# Designing an antibody Fv against a c-type cytochrome

The target is a c-type cytochrome from Devosia sp. SL43.

Target sequence: MKAWILAIALLAAITGPAASQDRAGDEIYRDYCSACHAPANVMVNSPKAGVARDWNTRLARGLPALLKSAIEGFEAMPPKGLCEDCSDEELEAAIRFMAGLSD

Starting Fv, numbered sequentially along each chain: VH: QVQLQQSGAEVKKPGESLKISCKGSGYIFKMSFVGWVRQMPGKGLEWMGIIFEPVGTARYSPSFQGQVTISADKSISTAYMQWSSLKASDTAMYYCARDDDGDDDDDDDDDDGYELIWGQGTMVTVSS VL: DIQMTQSPSTLSASVGDRVTITCRASQSIGSKLAWYQQKPGKAPKLLIYQADTLQSGVPSRFSGSESGTEFTLTISSLQPDDFATYYCQQSGSPPITFGQGTKLEIK

All structures and binding effects here are computed predictions, not measurements.

## Step 1

Problem: Light-chain Ile29 makes no steady target contact, while Pro94 rests on target Asn45. What do Ile29 to Val and Pro94 to Asn do?

Solution: They are predicted to be neutral, so the start remains the running best. Asn94 only grazes target Asn45, suggesting this packing matters little.

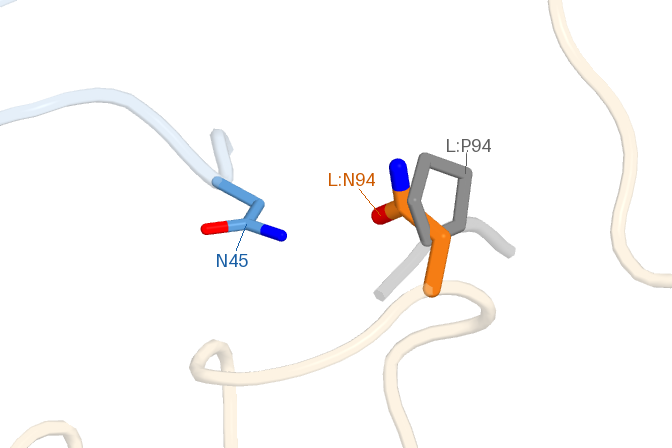
Light-chain Pro94 to Asn beside target Asn45, with the old side chain gray, the new orange and the target blue. In every panel, a dashed line is a polar contact in that particular model; some don't hold up in repeat predictions, and the text doesn't count them.

## Step 2

Problem: Heavy-chain Ile50 touches target Met43, and heavy-chain Tyr114 meets target Ala35 and Ala38. What follows from Ile50 to Leu and Tyr114 to Leu, plus heavy-chain Asp112 to Tyr and light-chain Gly92 to Arg at marginal contacts?

Solution: The design ranks about the same and is dropped. Heavy-chain Tyr112 reaches a patch including target Tyr29, Pro39 and Phe97, without net benefit.

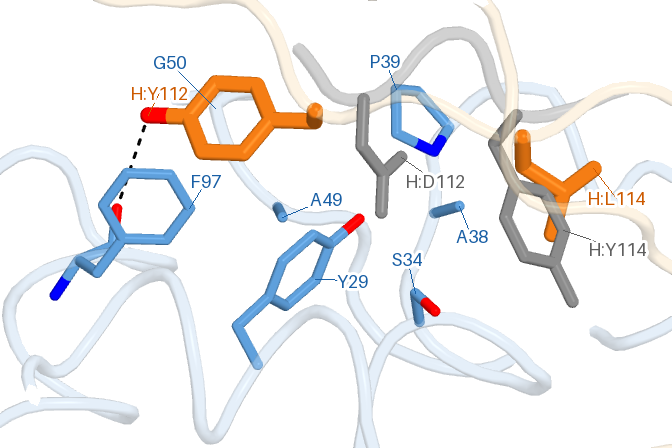
Heavy-chain Tyr114 to Leu and Asp112 to Tyr, with target Tyr29, Ala38, Pro39 and Phe97.

## Step 3

Problem: Heavy-chain Phe52 and Leu116 lie against target Cys36 and Met43, respectively. How do Phe52 to Lys and Leu116 to Ile fare?

Solution: Predicted affinity hardly moves, and neither is kept. Lys52 loses the packing, while Ile116 holds target Met43 and adds Asn41, possibly compensating.

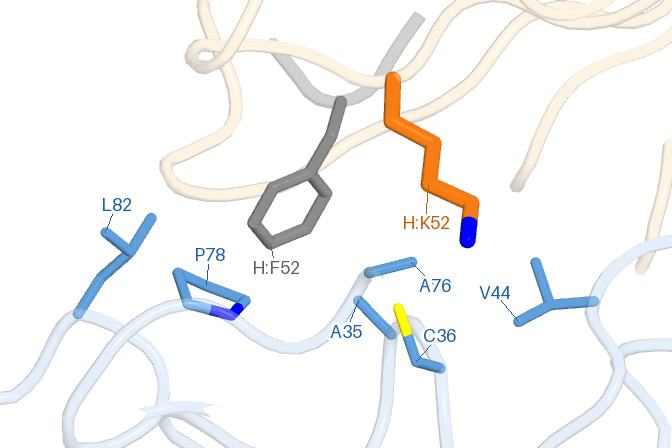
Heavy-chain Phe52 to Lys, with target Cys36, Val44 and Ala76.

## Step 4

Problem: What about heavy-chain Ile28 to Thr, Phe29 to Ser, Met31 to Gly and Phe52 to Tyr? Only the last two old residues contact the target, at Leu82 and Cys36.

Solution: The set is predicted to be harmless but is not adopted. Gly31 gives up target Leu82, while Tyr52 picks it up along with Pro78, perhaps an even trade.

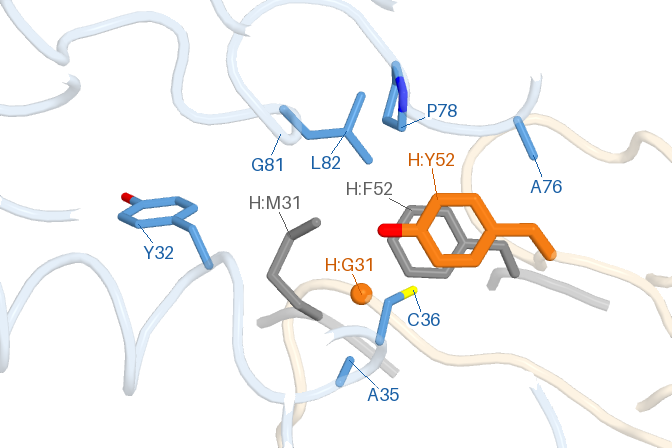
Heavy-chain Phe52 to Tyr and Met31 to Gly, with target Cys36, Pro78 and Leu82.

## Step 5

Problem: Heavy-chain Phe33 covers target Ala35, Asn41 and Met43, and heavy-chain Tyr114 covers target Ala35 and Ala38. What happens with Phe33 to Val and Tyr114 to Leu?

Solution: The modelled interaction is about as strong, and the running best stands. The smaller side chains retain target Met43 and Ala38, so neither ring appears essential.

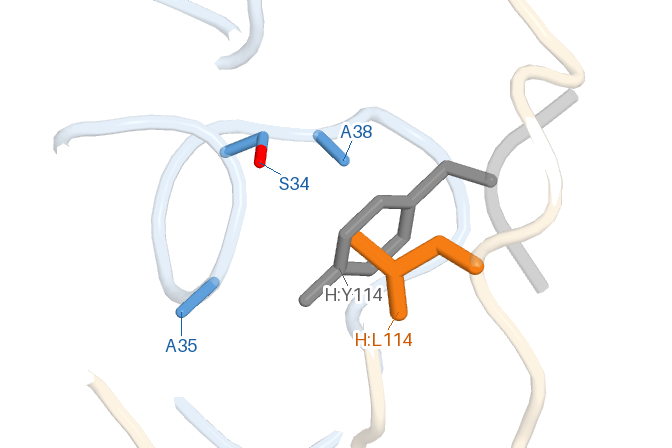
Heavy-chain Tyr114 to Leu, with target Ser34, Ala35 and Ala38.

## Step 6

Problem: How do heavy-chain Phe33 to Ser and Asp110 to Trp combine with light-chain Ala34 to Tyr and Gln89 to Val? Phe33 touches target Ala35, Asn41 and Met43, and Asp110 has no steady partner. Both light-chain residues contact target Val42, with Gln89 hydrogen-bonding to its backbone.

Solution: The combination is predicted to be neutral and is set aside. Trp110 reaches target Pro39 and Phe97, and Tyr34 bonds to the target's Pro39 backbone. Losses, including the Gln89 hydrogen bond, may offset these gains.

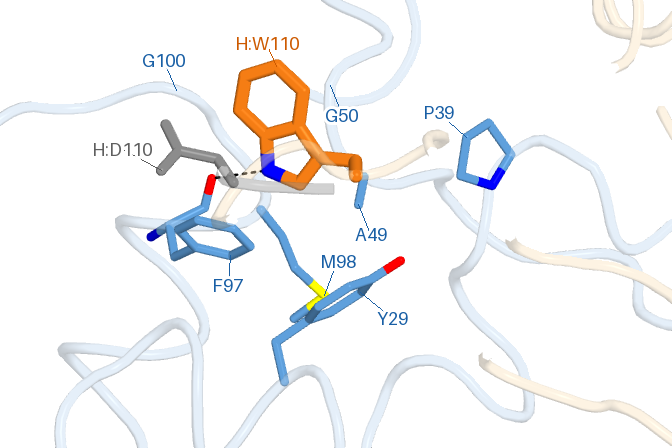
Heavy-chain Asp110 to Trp near target Tyr29, Pro39 and Phe97, with the old binder overlaid on the new pose.

## Step 7

Problem: What comes of heavy-chain Arg59 to Pro and Tyr114 to Glu with light-chain Tyr49 to Trp and Gly92 to Arg? In order, the old residues touch target Ala76; Ala35 and Ala38; Pro39 and Ala40; and, faintly, Asn45.

Solution: The design ranks worse and is discarded. Pro59 loses target Ala76, Glu114 keeps only target Ala38, and Trp49 adds target Val51. Proline's backbone constraint or tryptophan's bulk could be responsible, but neither is tested alone.

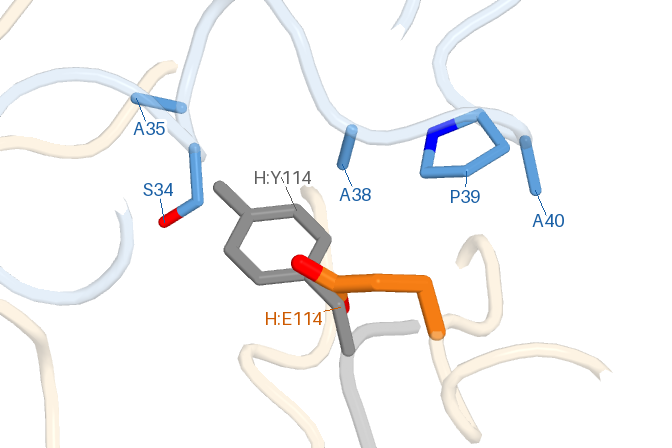
Heavy-chain Tyr114 to Glu, with target Ala35 and Ala38.

## Step 8

Problem: Light-chain Ser31 hydrogen-bonds to target Arg53, and light-chain Gln89 to the backbone of target Val42. What do Ser31 to Asp and Gln89 to Arg do?

Solution: Predicted affinity is far lower, and both are rejected. The pose shifts. Asp31 forms a salt bridge with target Arg53 but sits near the like-charged Asp54, and Arg89 loses the backbone bond. Charge repulsion or a bulky cation against nonpolar Val42 may explain the drop.

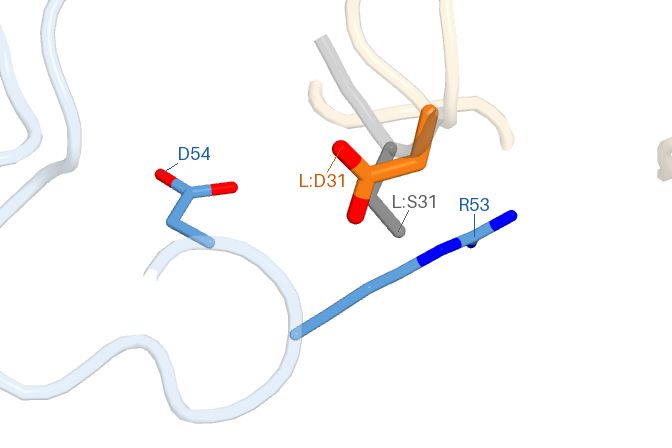
Light-chain Ser31 to Asp, with target Arg53 and Asp54.

## Step 9

Problem: How do heavy-chain Ile50 to Val and Pro54 to Leu fare with light-chain Tyr49 to Arg and Gly92 to Ala? In order, the old residues meet target Met43; Leu82; Pro39 and Ala40; and, marginally, Asn45.

Solution: The set is predicted to be strongly deleterious and is dropped. Val50 scarcely reaches target Met43, Leu54 leaves target Leu82, and Arg49 loses target Pro39. Thinning several nonpolar contacts at once is a plausible cause.

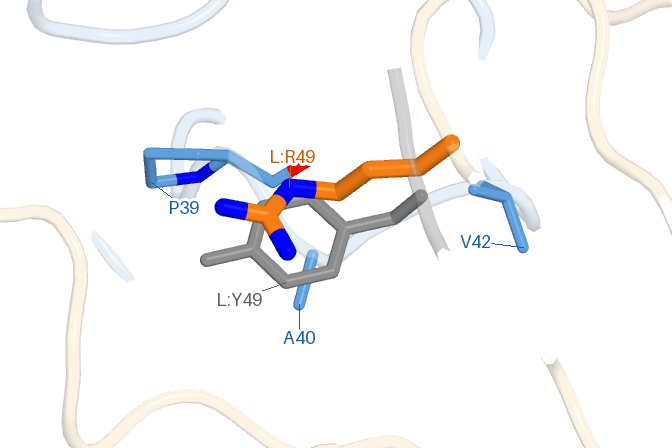
Light-chain Tyr49 to Arg, with target Pro39, Ala40 and Val42.

## Step 10

Problem: What results from heavy-chain Met31 to Trp, Gly35 to Trp and Val55 to Leu with light-chain Ser91 to Gln? Only Met31 has a firm contact beforehand, with target Leu82.

Solution: The ranking barely changes, so nothing carries forward. Trp31 and Gln91 hydrogen-bond to the target backbone, and Trp35 meets target Val42 and Met43. Neighbouring binder residues lose packing, which may cancel the gains.

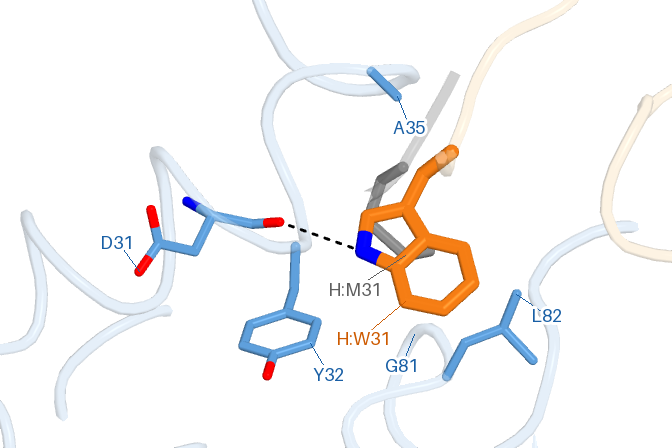
Heavy-chain Met31 to Trp, with target Asp31, Tyr32 and Leu82.

## Step 11

Problem: What about heavy-chain Met31 to Pro, Val55 to Ile and Gly113 to Asn with light-chain Ile96 to Pro? Met31 touches target Leu82, Ile96 touches target Met43, and the others lack steady contacts.

Solution: The predicted effect is neutral, leaving the running best in place. Pro31 keeps target Leu82 and Ile55 gains target Pro78, perhaps balancing Pro96's retreat from target Met43.

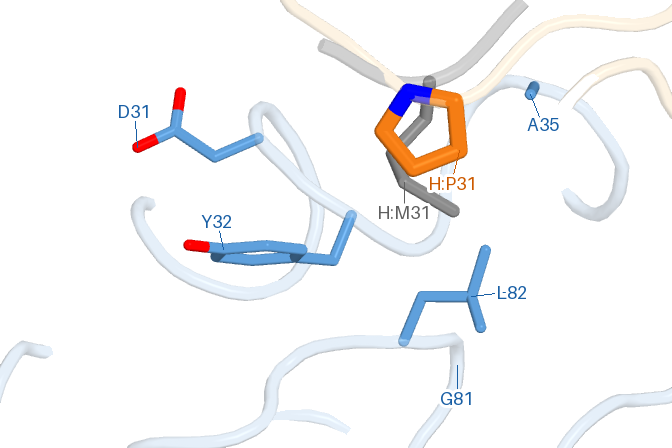
Heavy-chain Met31 to Pro, with target Tyr32 and Leu82.

## Step 12

Problem: What follows from heavy-chain Val55 to Ile, Asp99 to Leu and Gly113 to Asn with light-chain Pro94 to Asn? Asp99 grazes target Ala35, Pro94 rests on target Asn45, and the others have no steady partner.

Solution: The modelled interaction gets stronger, and all four enter the running best. Leu99 lies against target Ala35, Ala40 and Asn41, and Ile55 against target Leu82. The three substitutions other than Leu99 appear in earlier neutral sets, which points, without proof, to replacing a carboxylate beside an uncharged patch.

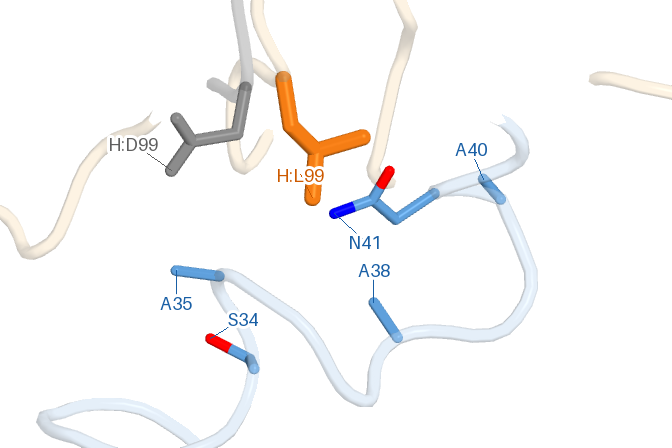
Heavy-chain Asp99 to Leu, with target Ala35, Ala40 and Asn41.

## Step 13

Problem: Heavy-chain Ile55 now touches target Leu82, and heavy-chain Leu99 touches target Ala35, Ala40 and Asn41. What do Ile55 to Thr and Leu99 to Asp do?

Solution: They are predicted to be harmful and are not kept. Thr55 has no steady contact, and Asp99 merely brushes target Ala35. The cost of drawing aspartate out of water may contribute, as may the lost packing.

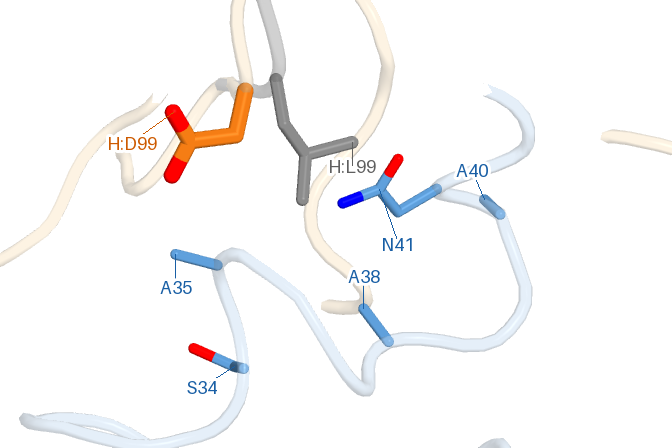
Heavy-chain Leu99 to Asp, with target Ala35, Ala40 and Asn41.

## Step 14

Problem: How do heavy-chain Met31 to Val, Asp103 to Leu and Asp110 to Met fare with light-chain Ser31 to Tyr? Met31 contacts target Tyr32 and Leu82, Ser31 bonds to target Arg53, and neither aspartate engages steadily.

Solution: Predicted affinity is similar, and the running best stays. Val31 keeps both partners, Met110 reaches target Phe97, and light-chain Tyr31 bonds to target Asp54. Packing lost elsewhere may offset the additions.

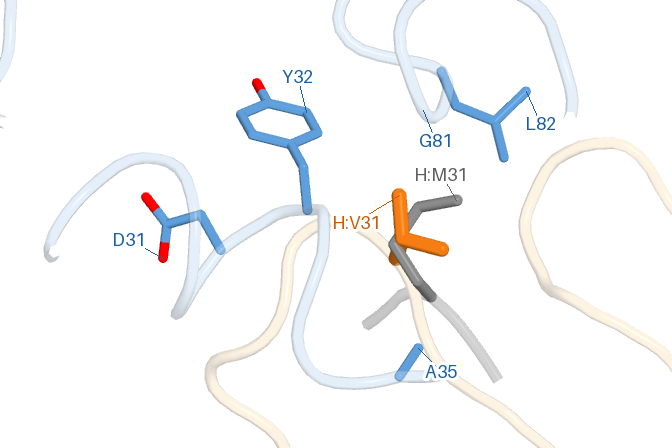
Heavy-chain Met31 to Val, with target Asp31, Tyr32 and Leu82.

## Step 15

Problem: What happens with heavy-chain Pro54 to Ser, Asp103 to Ser, Asp109 to Leu and Leu116 to Ile? Pro54 meets target Leu82, Leu116 meets target Met43, and the aspartates lack steady partners.

Solution: The design ranks level with the running best and is set aside. Ser54 only skims target Leu82, while Ile116 touches target Val42 and Met43, suggesting either aliphatic shape fits there.

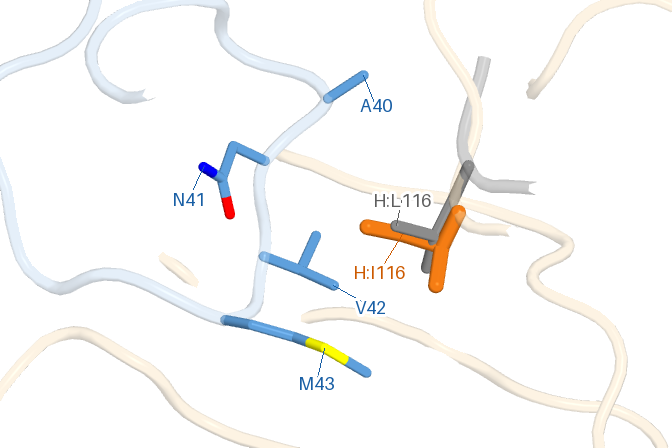
Heavy-chain Leu116 to Ile, with target Val42 and Met43.

## Step 16

Problem: Heavy-chain Tyr114 hydrogen-bonds to target Ser34 and touches Ala38, while light-chain Tyr49 covers target Pro39 and Ala40. What comes of Tyr114 to Asp and Tyr49 to Leu?

Solution: The pair is predicted to be harmless, though it is not adopted. Asp114 hardly touches the target, so that tyrosine's contacts seem dispensable. Leu49 keeps both partners, suggesting nonpolar packing suffices.

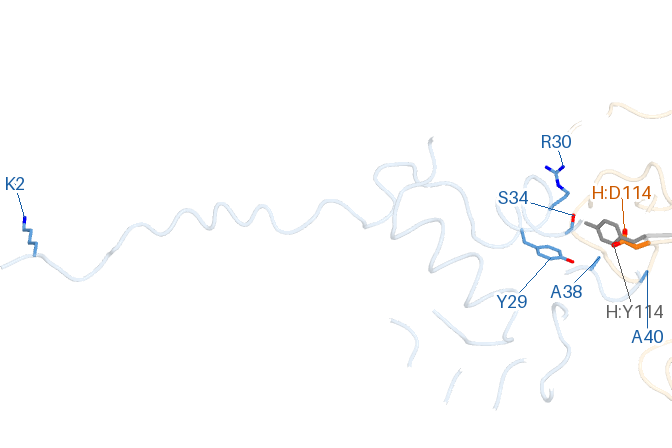
Heavy-chain Tyr114 to Asp, with target Ser34, Ala38 and Ala40.

## Step 17

Problem: Heavy-chain Met31 touches target Tyr32 and Leu82, and heavy-chain Leu99 touches target Ala35, Ala40 and Asn41. What about Met31 to His and Leu99 to Asn?

Solution: The modelled interaction holds steady, and the running best is unchanged. His31 keeps both contacts, while Asn99 only grazes target Ala35. Avoiding charge at position 99 may therefore matter more than leucine's packing.

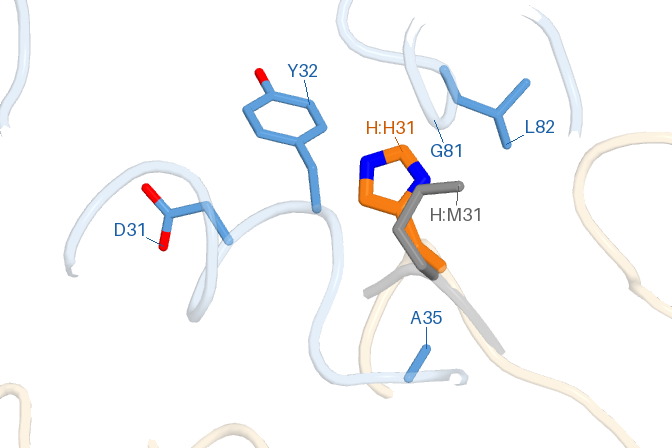
Heavy-chain Met31 to His, with target Tyr32 and Leu82.

## Step 18

Problem: Heavy-chain Phe29 has no steady contact, and Phe33 lies on target Asn41 and Met43. How do Phe29 to Arg and Phe33 to Val fare?

Solution: They are predicted to be beneficial, and both are kept. Arg29 forms a salt bridge with target Asp31 and bonds to the backbone of target Arg30, while Val33 makes only glancing contacts. The new charge pair is the likelier cause, although it is not tested alone.

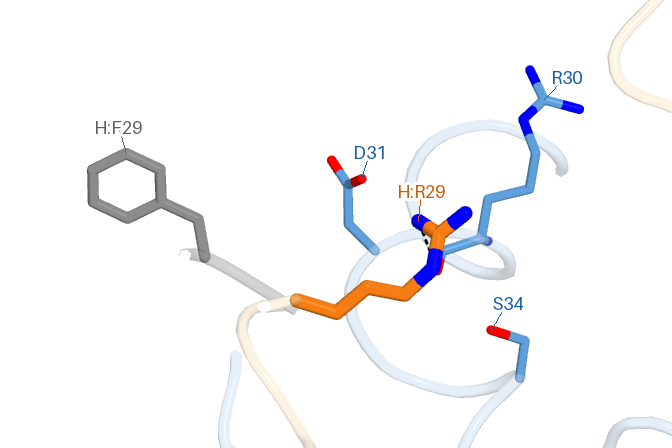
Heavy-chain Phe29 to Arg near target Arg30 and Asp31, with the old binder overlaid on the new pose.

## What the predictions favor

The overall best design carries the substitutions from steps 12 and 18. It ranks better than the start, and its interface is confidently predicted.

Final sequence: VH: QVQLQQSGAEVKKPGESLKISCKGSGYIRKMSVVGWVRQMPGKGLEWMGIIFEPIGTARYSPSFQGQVTISADKSISTAYMQWSSLKASDTAMYYCARLDDGDDDDDDDDDDNYELIWGQGTMVTVSS VL: DIQMTQSPSTLSASVGDRVTITCRASQSIGSKLAWYQQKPGKAPKLLIYQADTLQSGVPSRFSGSESGTEFTLTISSLQPDDFATYYCQQSGSNPITFGQGTKLEIK

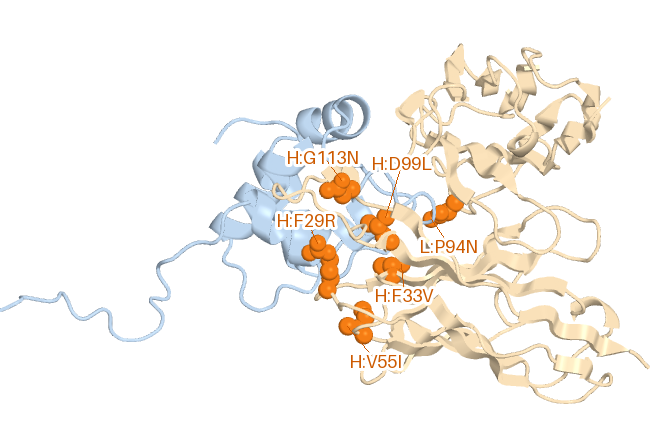
The final complex, with the target pale blue, the binder pale orange and side chains that differ from the start as orange spheres.

The predictions favor largely nonpolar cover over target Val42 and Met43, from heavy-chain Val37, Leu116 and Trp118 and light-chain Ala34 and Ile96, with light-chain Gln89 bonding to the backbone. Light-chain position 49 suits tyrosine or leucine against target Pro39 and Ala40. Heavy-chain Met31, Phe52, Pro54 and Ile55 cover a fairly tolerant patch around target Pro78 and Leu82.

They also favor an uncharged heavy-chain residue 99 and complementary charges elsewhere: heavy-chain Arg29 with target Asp31, and light-chain Lys32 and Glu66 with target Asp54 and Arg53. Extra bulk reaching target Phe97 brings no predicted gain.

The main choices to avoid, each judged only in combination, are aspartate at heavy-chain 99 or light-chain 31, arginine at light-chain 49 or 89, proline at heavy-chain 59, and loosening several nonpolar contacts together.